Researcher: The target is a DUF1934 domain-containing protein from Bacillaceae: MSFVSNASEVKKPIEVKIVTDIRDGHRKETTSVNAKGMYYEKGSKIYLTYTERQEEIGDIRTMVKISEDEVSINRTGAVQMKQSFRKKVQIEGTYISPYGRMDLLTFAHNIEYKQMTQKGRLFLTYDLEVQGQPTGKYALTITFKEEKK

The starting nanobody, numbered sequentially like the target, is: EVQLVESGGGVVQPGGSLRLSCAASGFSIRGYELYWYRQAAGIERELIASILIGIGRLYVDSVKGRFTISRDNSENTMYLQMNSLRAEDTGLYYCTAAGFYDDDSRSGGVLDYWGQGTLVTVSS

The two are predicted to dock like this:
């Protein structure tokens, strides 16, 4: 996947839906979040940014960077988290909680990105360890579409 | 004003079950990360279960598969369902809720409160 532009950066307001499926043995959990954000391209990379409001602890700002062989997800604000995904590569990340820093290890199985004229979808599957403890199998789906005026 | 009150402890035989409750008042638990700790006699409190933003539910190995942390935002209460209890699960159980805790001063609504806990005794 290559996104070569004429050095023009165009930011587009988007609506984002984030669905996370977690499986840990027989236990299954699904979460869904809707947010508003921005889409832009810079060089050969795609950026999705969005903000989730948390009433009591403040906003969480997320940046998803999509490149040819790597996806990174960085969250700041009420949560501080850095996570990178490369297919079949174990990558270290961090999660900072109120009770200390936790080391993450992410192993991505699938990374799929599809984009159409006014919408797109990112799909990731991965295993996650937190402080050396396996926490389950994850499927993350991020869909976005251009916001109507 | 801000309070977290644990309840639901008691005496139970090995293999039994208990459901602990942690009722919040003075703030809404919606959006917070949620935690259960336990403390056996003569030992420091240990984190045993949590709900973390972006991660989901996390359990220490000794309780994984037996304990389930959950939340009910409409009741402003979190729970710990404890199944297949063992003698080593005996102790005081505490709950807490927290936001972000960075030296960079990004914390909002962080609780630094420990109640009296609720006692769980597993004995034959």
């Amino acid at each position: 996947m290559s996104f070569v532009s004429n050095a023009s950066e165009v930011k587009k307001p988007i609506e984002v839906k984030i669905v996370t499926d977690i499986r840990d043995g027989h236990r299954k959990e699904t979460t869904s979040v809707n947010a508003k954000g921005m889409y832009y391209e810079k060089g050969s990379k795609i950026y999705l940014t969005y903000t989730e409001r948390q009433e009591e602890i403040g906003d969480i700002r997320t940046m998803v960077k999509i490149s040819e062989d790597e996806v990174s997800i960085n969250r700041t604000g009420a949560v501080q988290m850095k996570q990178s995904f490369r297919k079949k590569v174990q990558i270290e990340g961090t999660y900072i909680s109120p009770y200390g820093r936790m080391d993450l290890l992410t192993f991505a199985h699938n990374i799929e990105y599809k984009q159409m004229t006014q919408k797109g979808r990112l799909f990731l599957t991965y295993d996650l360890e937190v402080q050396g403890q396996p926490t389950g199998k994850y499927a993350l789906t991020i869909t976005f579409k251009e916001e109507k005026k | 004003e801000v309070q977290l009150v644990e309840s639901g402890g008691g005496v139970v035989q090995p293999g039994g079950s208990l459901r602990l409750s942690c009722a919040a008042s003075g703030f809404s638990i919606r959006g917070y990360e949620l935690y259960w700790y336990r403390q056996a006699a003569g030992i420091e409190r240990e984190l045993i279960a949590s709900i973390l933003i972006g991660i989901g539910r996390l359990y220490v190995d000794s309780v994984k598969g037996r304990f389930t942390i959950s939340r009910d935002n409409s009741e402003n209460t979190m729970y710990l369902q404890m199944n297949s209890l063992r003698a080593e699960d005996t102790g005081l159980y505490y709950c807490t809720a927290a936001g972000f805790y960075d030296d960079d001063s990004r914390s909002g609504g962080v609780l630094d409160y420990w109640g009296q806990g609720t006692l769980v005794t597993v004995s034959s």

Modeller: All structures and outcomes discussed here are computed predictions that no measurement has verified.

Researcher: What happens when the binder takes Y to I at position 32 in CDR1, I to N at 55 and L to A at 58 in CDR2, and T to S at 96 in CDR3?

Modeller: Computed binding goes down, so the start remains our reference. Neither design can be placed reliably on the target, which leaves no contacts to explain the drop.

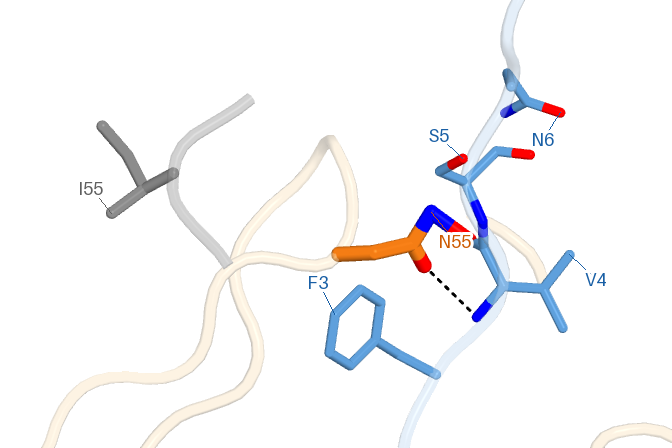
I to N at position 55 (old side chain gray, new orange), with the old binder overlaid on the new pose near target F3, V4, S5 and N6 (blue). Each close-up shows one of several predicted models, with close polar atoms joined by dashes; the description keeps to bonds found in a majority of the models.

Researcher: And G to F at position 54, in CDR2?

Modeller: The modelled interface improves, and this variant becomes the reference. The binder now adopts a defined pose, with F54 against target I60, R75, V79 and M81. The ring probably anchors it on a largely hydrophobic patch that glycine cannot fill.

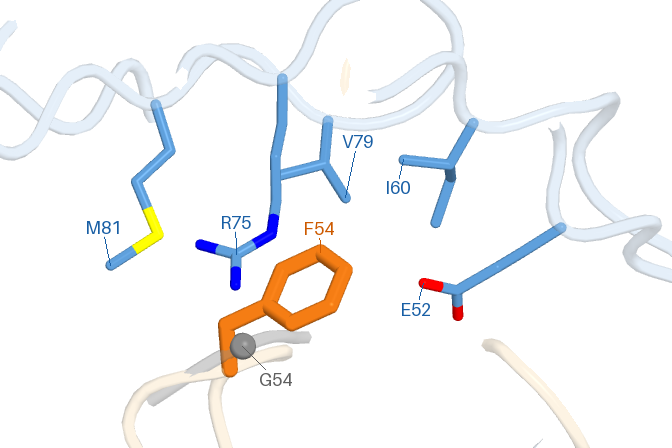
G to F at position 54, with target I60, R75, V79 and M81.

Researcher: What about L to E at position 58, in the same loop?

Modeller: It is strongly disfavored by the calculation and is dropped. Binder L58 rests on target V130, whereas glutamate leaves the pose uncertain. A charge likely suits that nonpolar neighbor poorly.

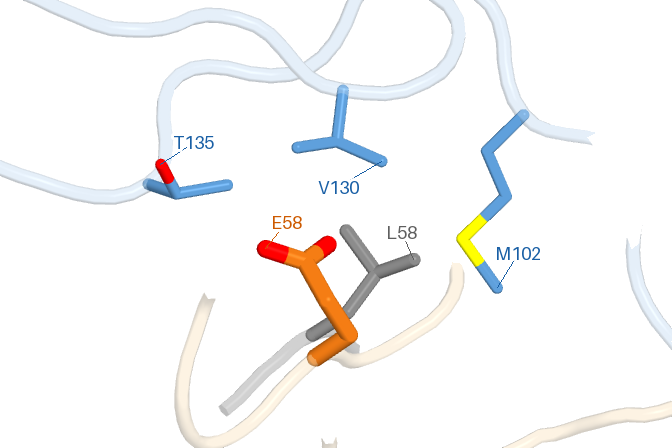
L to E at position 58, with target M102, V130 and T135.

Researcher: How does S to D at position 28, in CDR1, fare?

Modeller: This is a poorer predicted binder, so serine stays. Binder S28 lies against target E56, and the aspartate variant has no dependable placement. Repulsion between the two acids is a plausible cause.

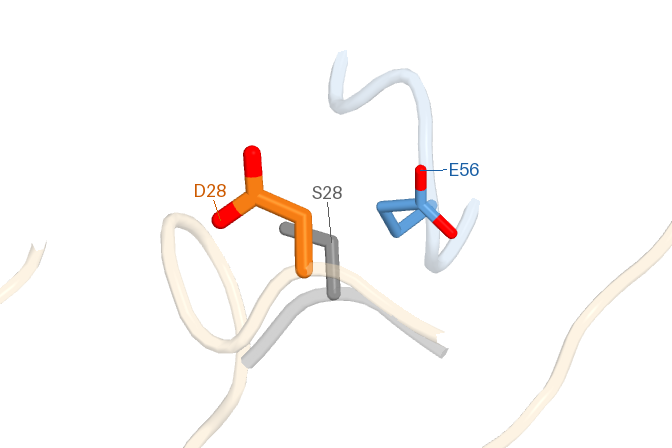
S to D at position 28, with target E56.

Researcher: Suppose CDR2 takes I to M at position 55, R to H at 57 and L to W at 58, while CDR3 takes F to M at 100.

Modeller: Computed binding is about level, and the reference stands. Binder M55 keeps target Y95 and L128 but trades V130 and T135 for M81 and L104. Binder W58 adds target Q131, Q133 and a hydrogen bond to the V130 backbone. However, binder H57 lacks arginine's salt bridge to target E29, and M100 only grazes a surface where phenylalanine covers target A78, I96, S97 and P98. Gains and losses may cancel.

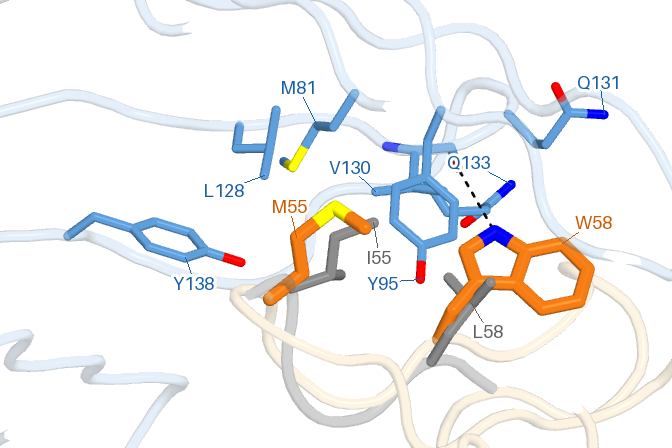
I to M at position 55 and L to W at 58, with target M81, Y95, L128, V130 and Q133.

Researcher: What does E to N at position 33, in CDR1, do?

Modeller: It is predicted to boost binding greatly and joins F54 in the reference. Both side chains hydrogen-bond to target Y95, so the local contact does not explain the gain. Elsewhere, binder D112 and W114 gain hydrogen bonds to target Y99, perhaps outweighing losses such as the salt bridge from binder R30 to target E55.

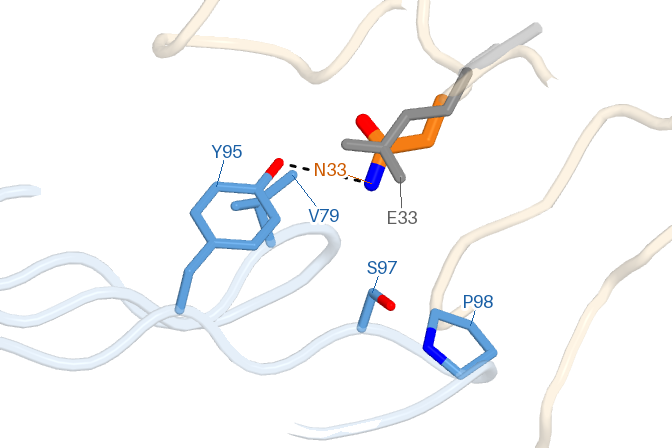
E to N at position 33, with target V79, Y95, S97 and P98.

Researcher: And R to G at position 57?

Modeller: The modelled interface deteriorates, so arginine is retained. Binder R57 pairs with target E29 despite the like charge of target R27 nearby, while glycine only skims the surface. The pose shifts: binder R71 takes over the salt bridge, but hydrogen bonds from binder N33 and I55 disappear. That rearrangement may matter more than the missing charge.

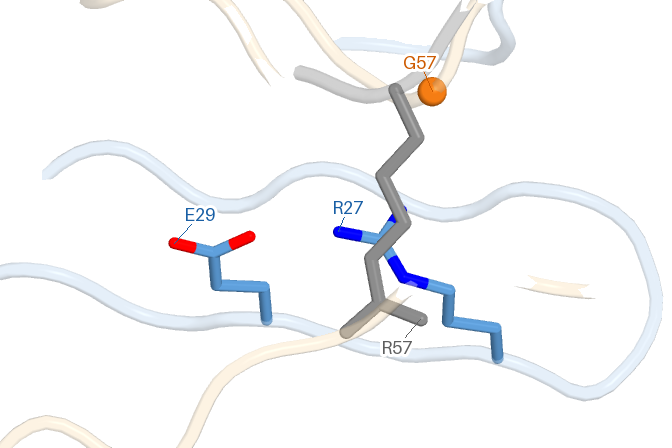
R to G at position 57, with target R27 and E29.

Researcher: In CDR3, what about D to F at position 104?

Modeller: Computed binding falls sharply, and the swap is discarded. Binder D104 forms a salt bridge with target R61, whereas phenylalanine finds no lasting partner. Binder A98 and D112 also let go of target Y99, so the cost probably extends beyond one charge pair.

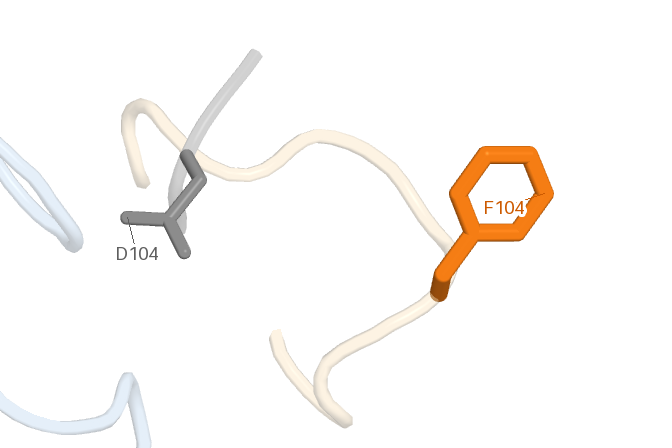
D to F at position 104, with the old binder overlaid on the new pose and no target residue close enough to draw.

Researcher: How does L to D at position 58 compare with the reference?

Modeller: It is a much poorer predicted binder, so leucine stays. Aspartate still touches target V130 and T135, but binder Y59 and F100 lose backbone hydrogen bonds, and D104 its salt bridge. As with glutamate, an acid seems ill suited to lying against valine.

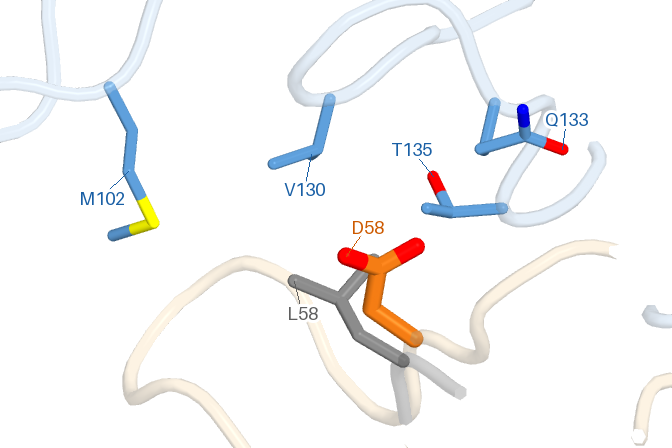
L to D at position 58, with target M102, V130, Q133 and T135.

Researcher: Take F to Y at position 27 in CDR1, together with R to E at 57, L to V at 58 and Y to W at 59 in CDR2.

Modeller: The set is predicted to diminish binding and is not kept. Binder V58 preserves leucine's contacts, but Y27 loses a faint touch on target E56, binder E57 cannot pair with target E29, and binder W59 lacks the backbone hydrogen bond to target Q133. CDR3 loses polar contacts too, and no single swap can be blamed.

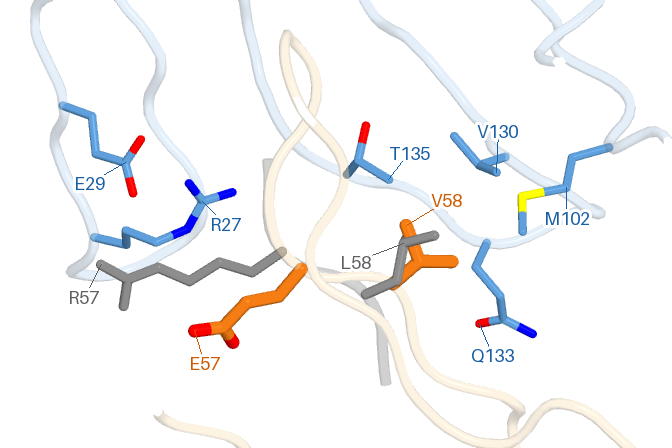
L to V at position 58 and R to E at 57, with target R27, E29, V130 and T135.

Researcher: What follows from F to G at position 54?

Modeller: The modelled interface deteriorates severely, and phenylalanine remains. Without the ring against target I60, R75, V79 and M81, the binder has no settled pose even with N33 present, which supports the ring's role as an anchor.

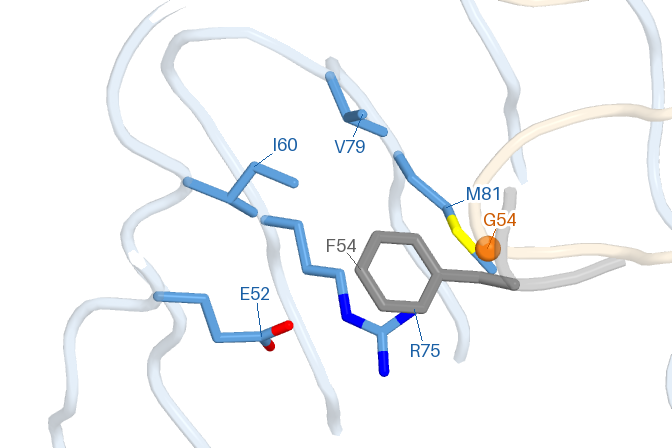
F to G at position 54, with target I60, R75, V79 and M81.

Researcher: And L to S at position 52, also in CDR2?

Modeller: The calculation heavily disfavors it, leaving the reference unchanged. Binder L52 nestles against target Y95 and M102, while serine gives no reliable pose. It is probably too small and polar to cover those side chains.

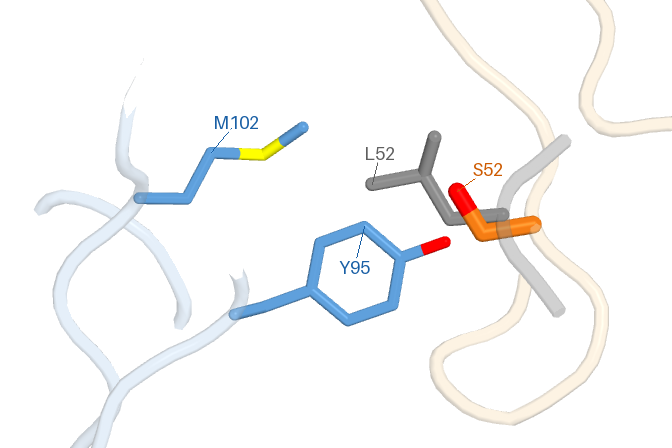
L to S at position 52, with target Y95 and M102.

Researcher: What about Y to L at position 35, in CDR1?

Modeller: Computed binding goes down steeply, so tyrosine is kept. Both residues contact target Y99, but with leucine, binder D112 loses its packing there and W114 its hydrogen bond. The broader aromatic side chain may help organize the contacts around that target ring.

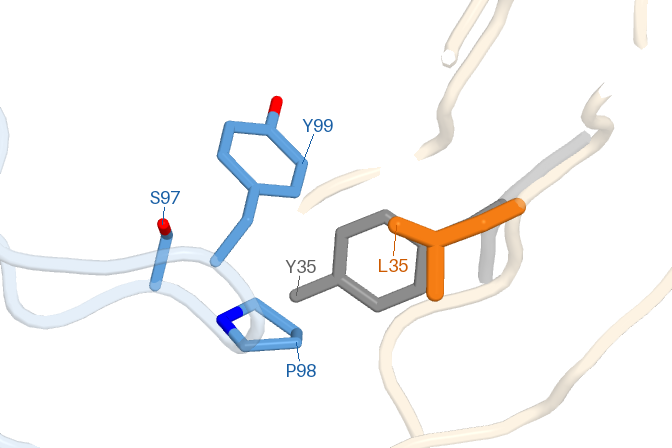
Y to L at position 35, with target S97, P98 and Y99.

Researcher: Consider swaps across all three loops: N to E at position 33, I to P at 53, R to P at 57 and G to A at 99.

Modeller: This variant is a better predicted binder and becomes the reference. Binder E33 hydrogen-bonds to target S97 as well as Y95, and binder A99 sits against target I57, which glycine only brushes. Binder P53 keeps target V79 but loses a backbone hydrogen bond to Y95. Binder P57 gives up both the attraction to target E29 and the like-charge encounter with R27. Elsewhere, binder R30 gains a salt bridge to target E52, while binder D104 loses its own. No swap can take the credit, and since asparagine beats glutamate at 33 as a single swap, context probably matters.

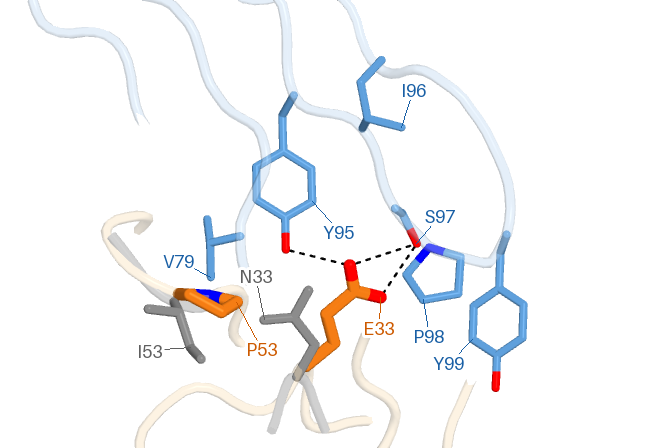
N to E at position 33 and I to P at 53, with target V79, Y95, S97 and Y99.

Researcher: How about G to N at position 31, in CDR1?

Modeller: It is favored by the calculation and carried forward. Glycine hardly reaches the target, whereas asparagine hydrogen-bonds to target Q54 and leans on I60. The backbones of binder S28 and R30 also bond to target Q54. This network likely outweighs the contacts lost between binder F54 and target I60, and between binder A99 and target I57.

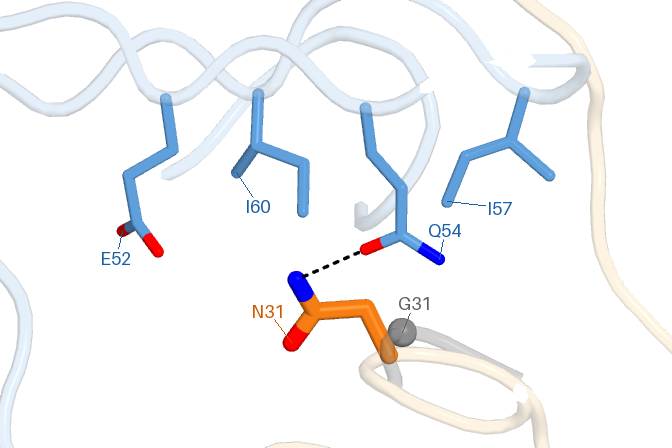
G to N at position 31, with target E52, Q54, I57 and I60.

Researcher: Which variant is best overall?

Modeller: That last one, a far better predicted binder than the start. It differs by N31, P53, F54, P57 and A99, with glutamate back at 33: EVQLVESGGGVVQPGGSLRLSCAASGFSIRNYELYWYRQAAGIERELIASILPFIGPLYVDSVKGRFTISRDNSENTMYLQMNSLRAEDTGLYYCTAAAFYDDDSRSGGVLDYWGQGTLVTVSS

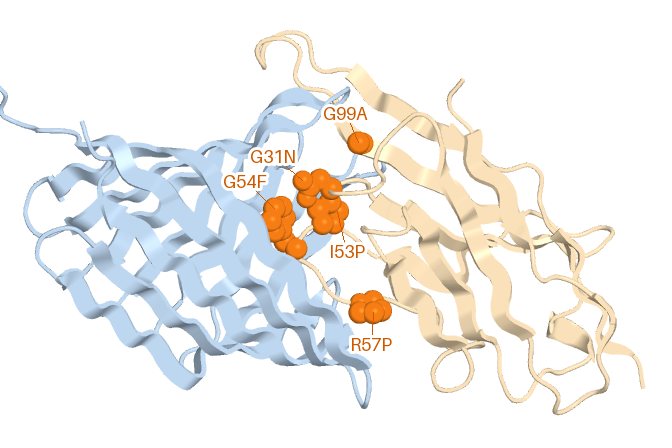
The whole final complex, with the target pale blue, the binder pale orange and side chains that differ from the start as orange spheres.

Researcher: So what does this target want from a binder?

Modeller: The predictions favor a hydrophobic CDR2 against the target's strands: an aromatic ring at 54 for target V79 and M81, leucine at 52 for target Y95 and M102, and nonpolar side chains at 55 and 58 around target V130. They also favor tyrosine at 35 beside the target's Y99 loop, and a hydrogen-bonding side chain at 31 for target Q54. In the final model, binder F100 covers target A78 and P98, and binder D102 pairs with target R61. The preferred residues at binder positions 33 and 57 appear to depend on the surrounding swaps.

The predictions argue against acids at binder positions 28 and 58, glycine at 54, serine at 52, leucine at 35 and phenylalanine at 104.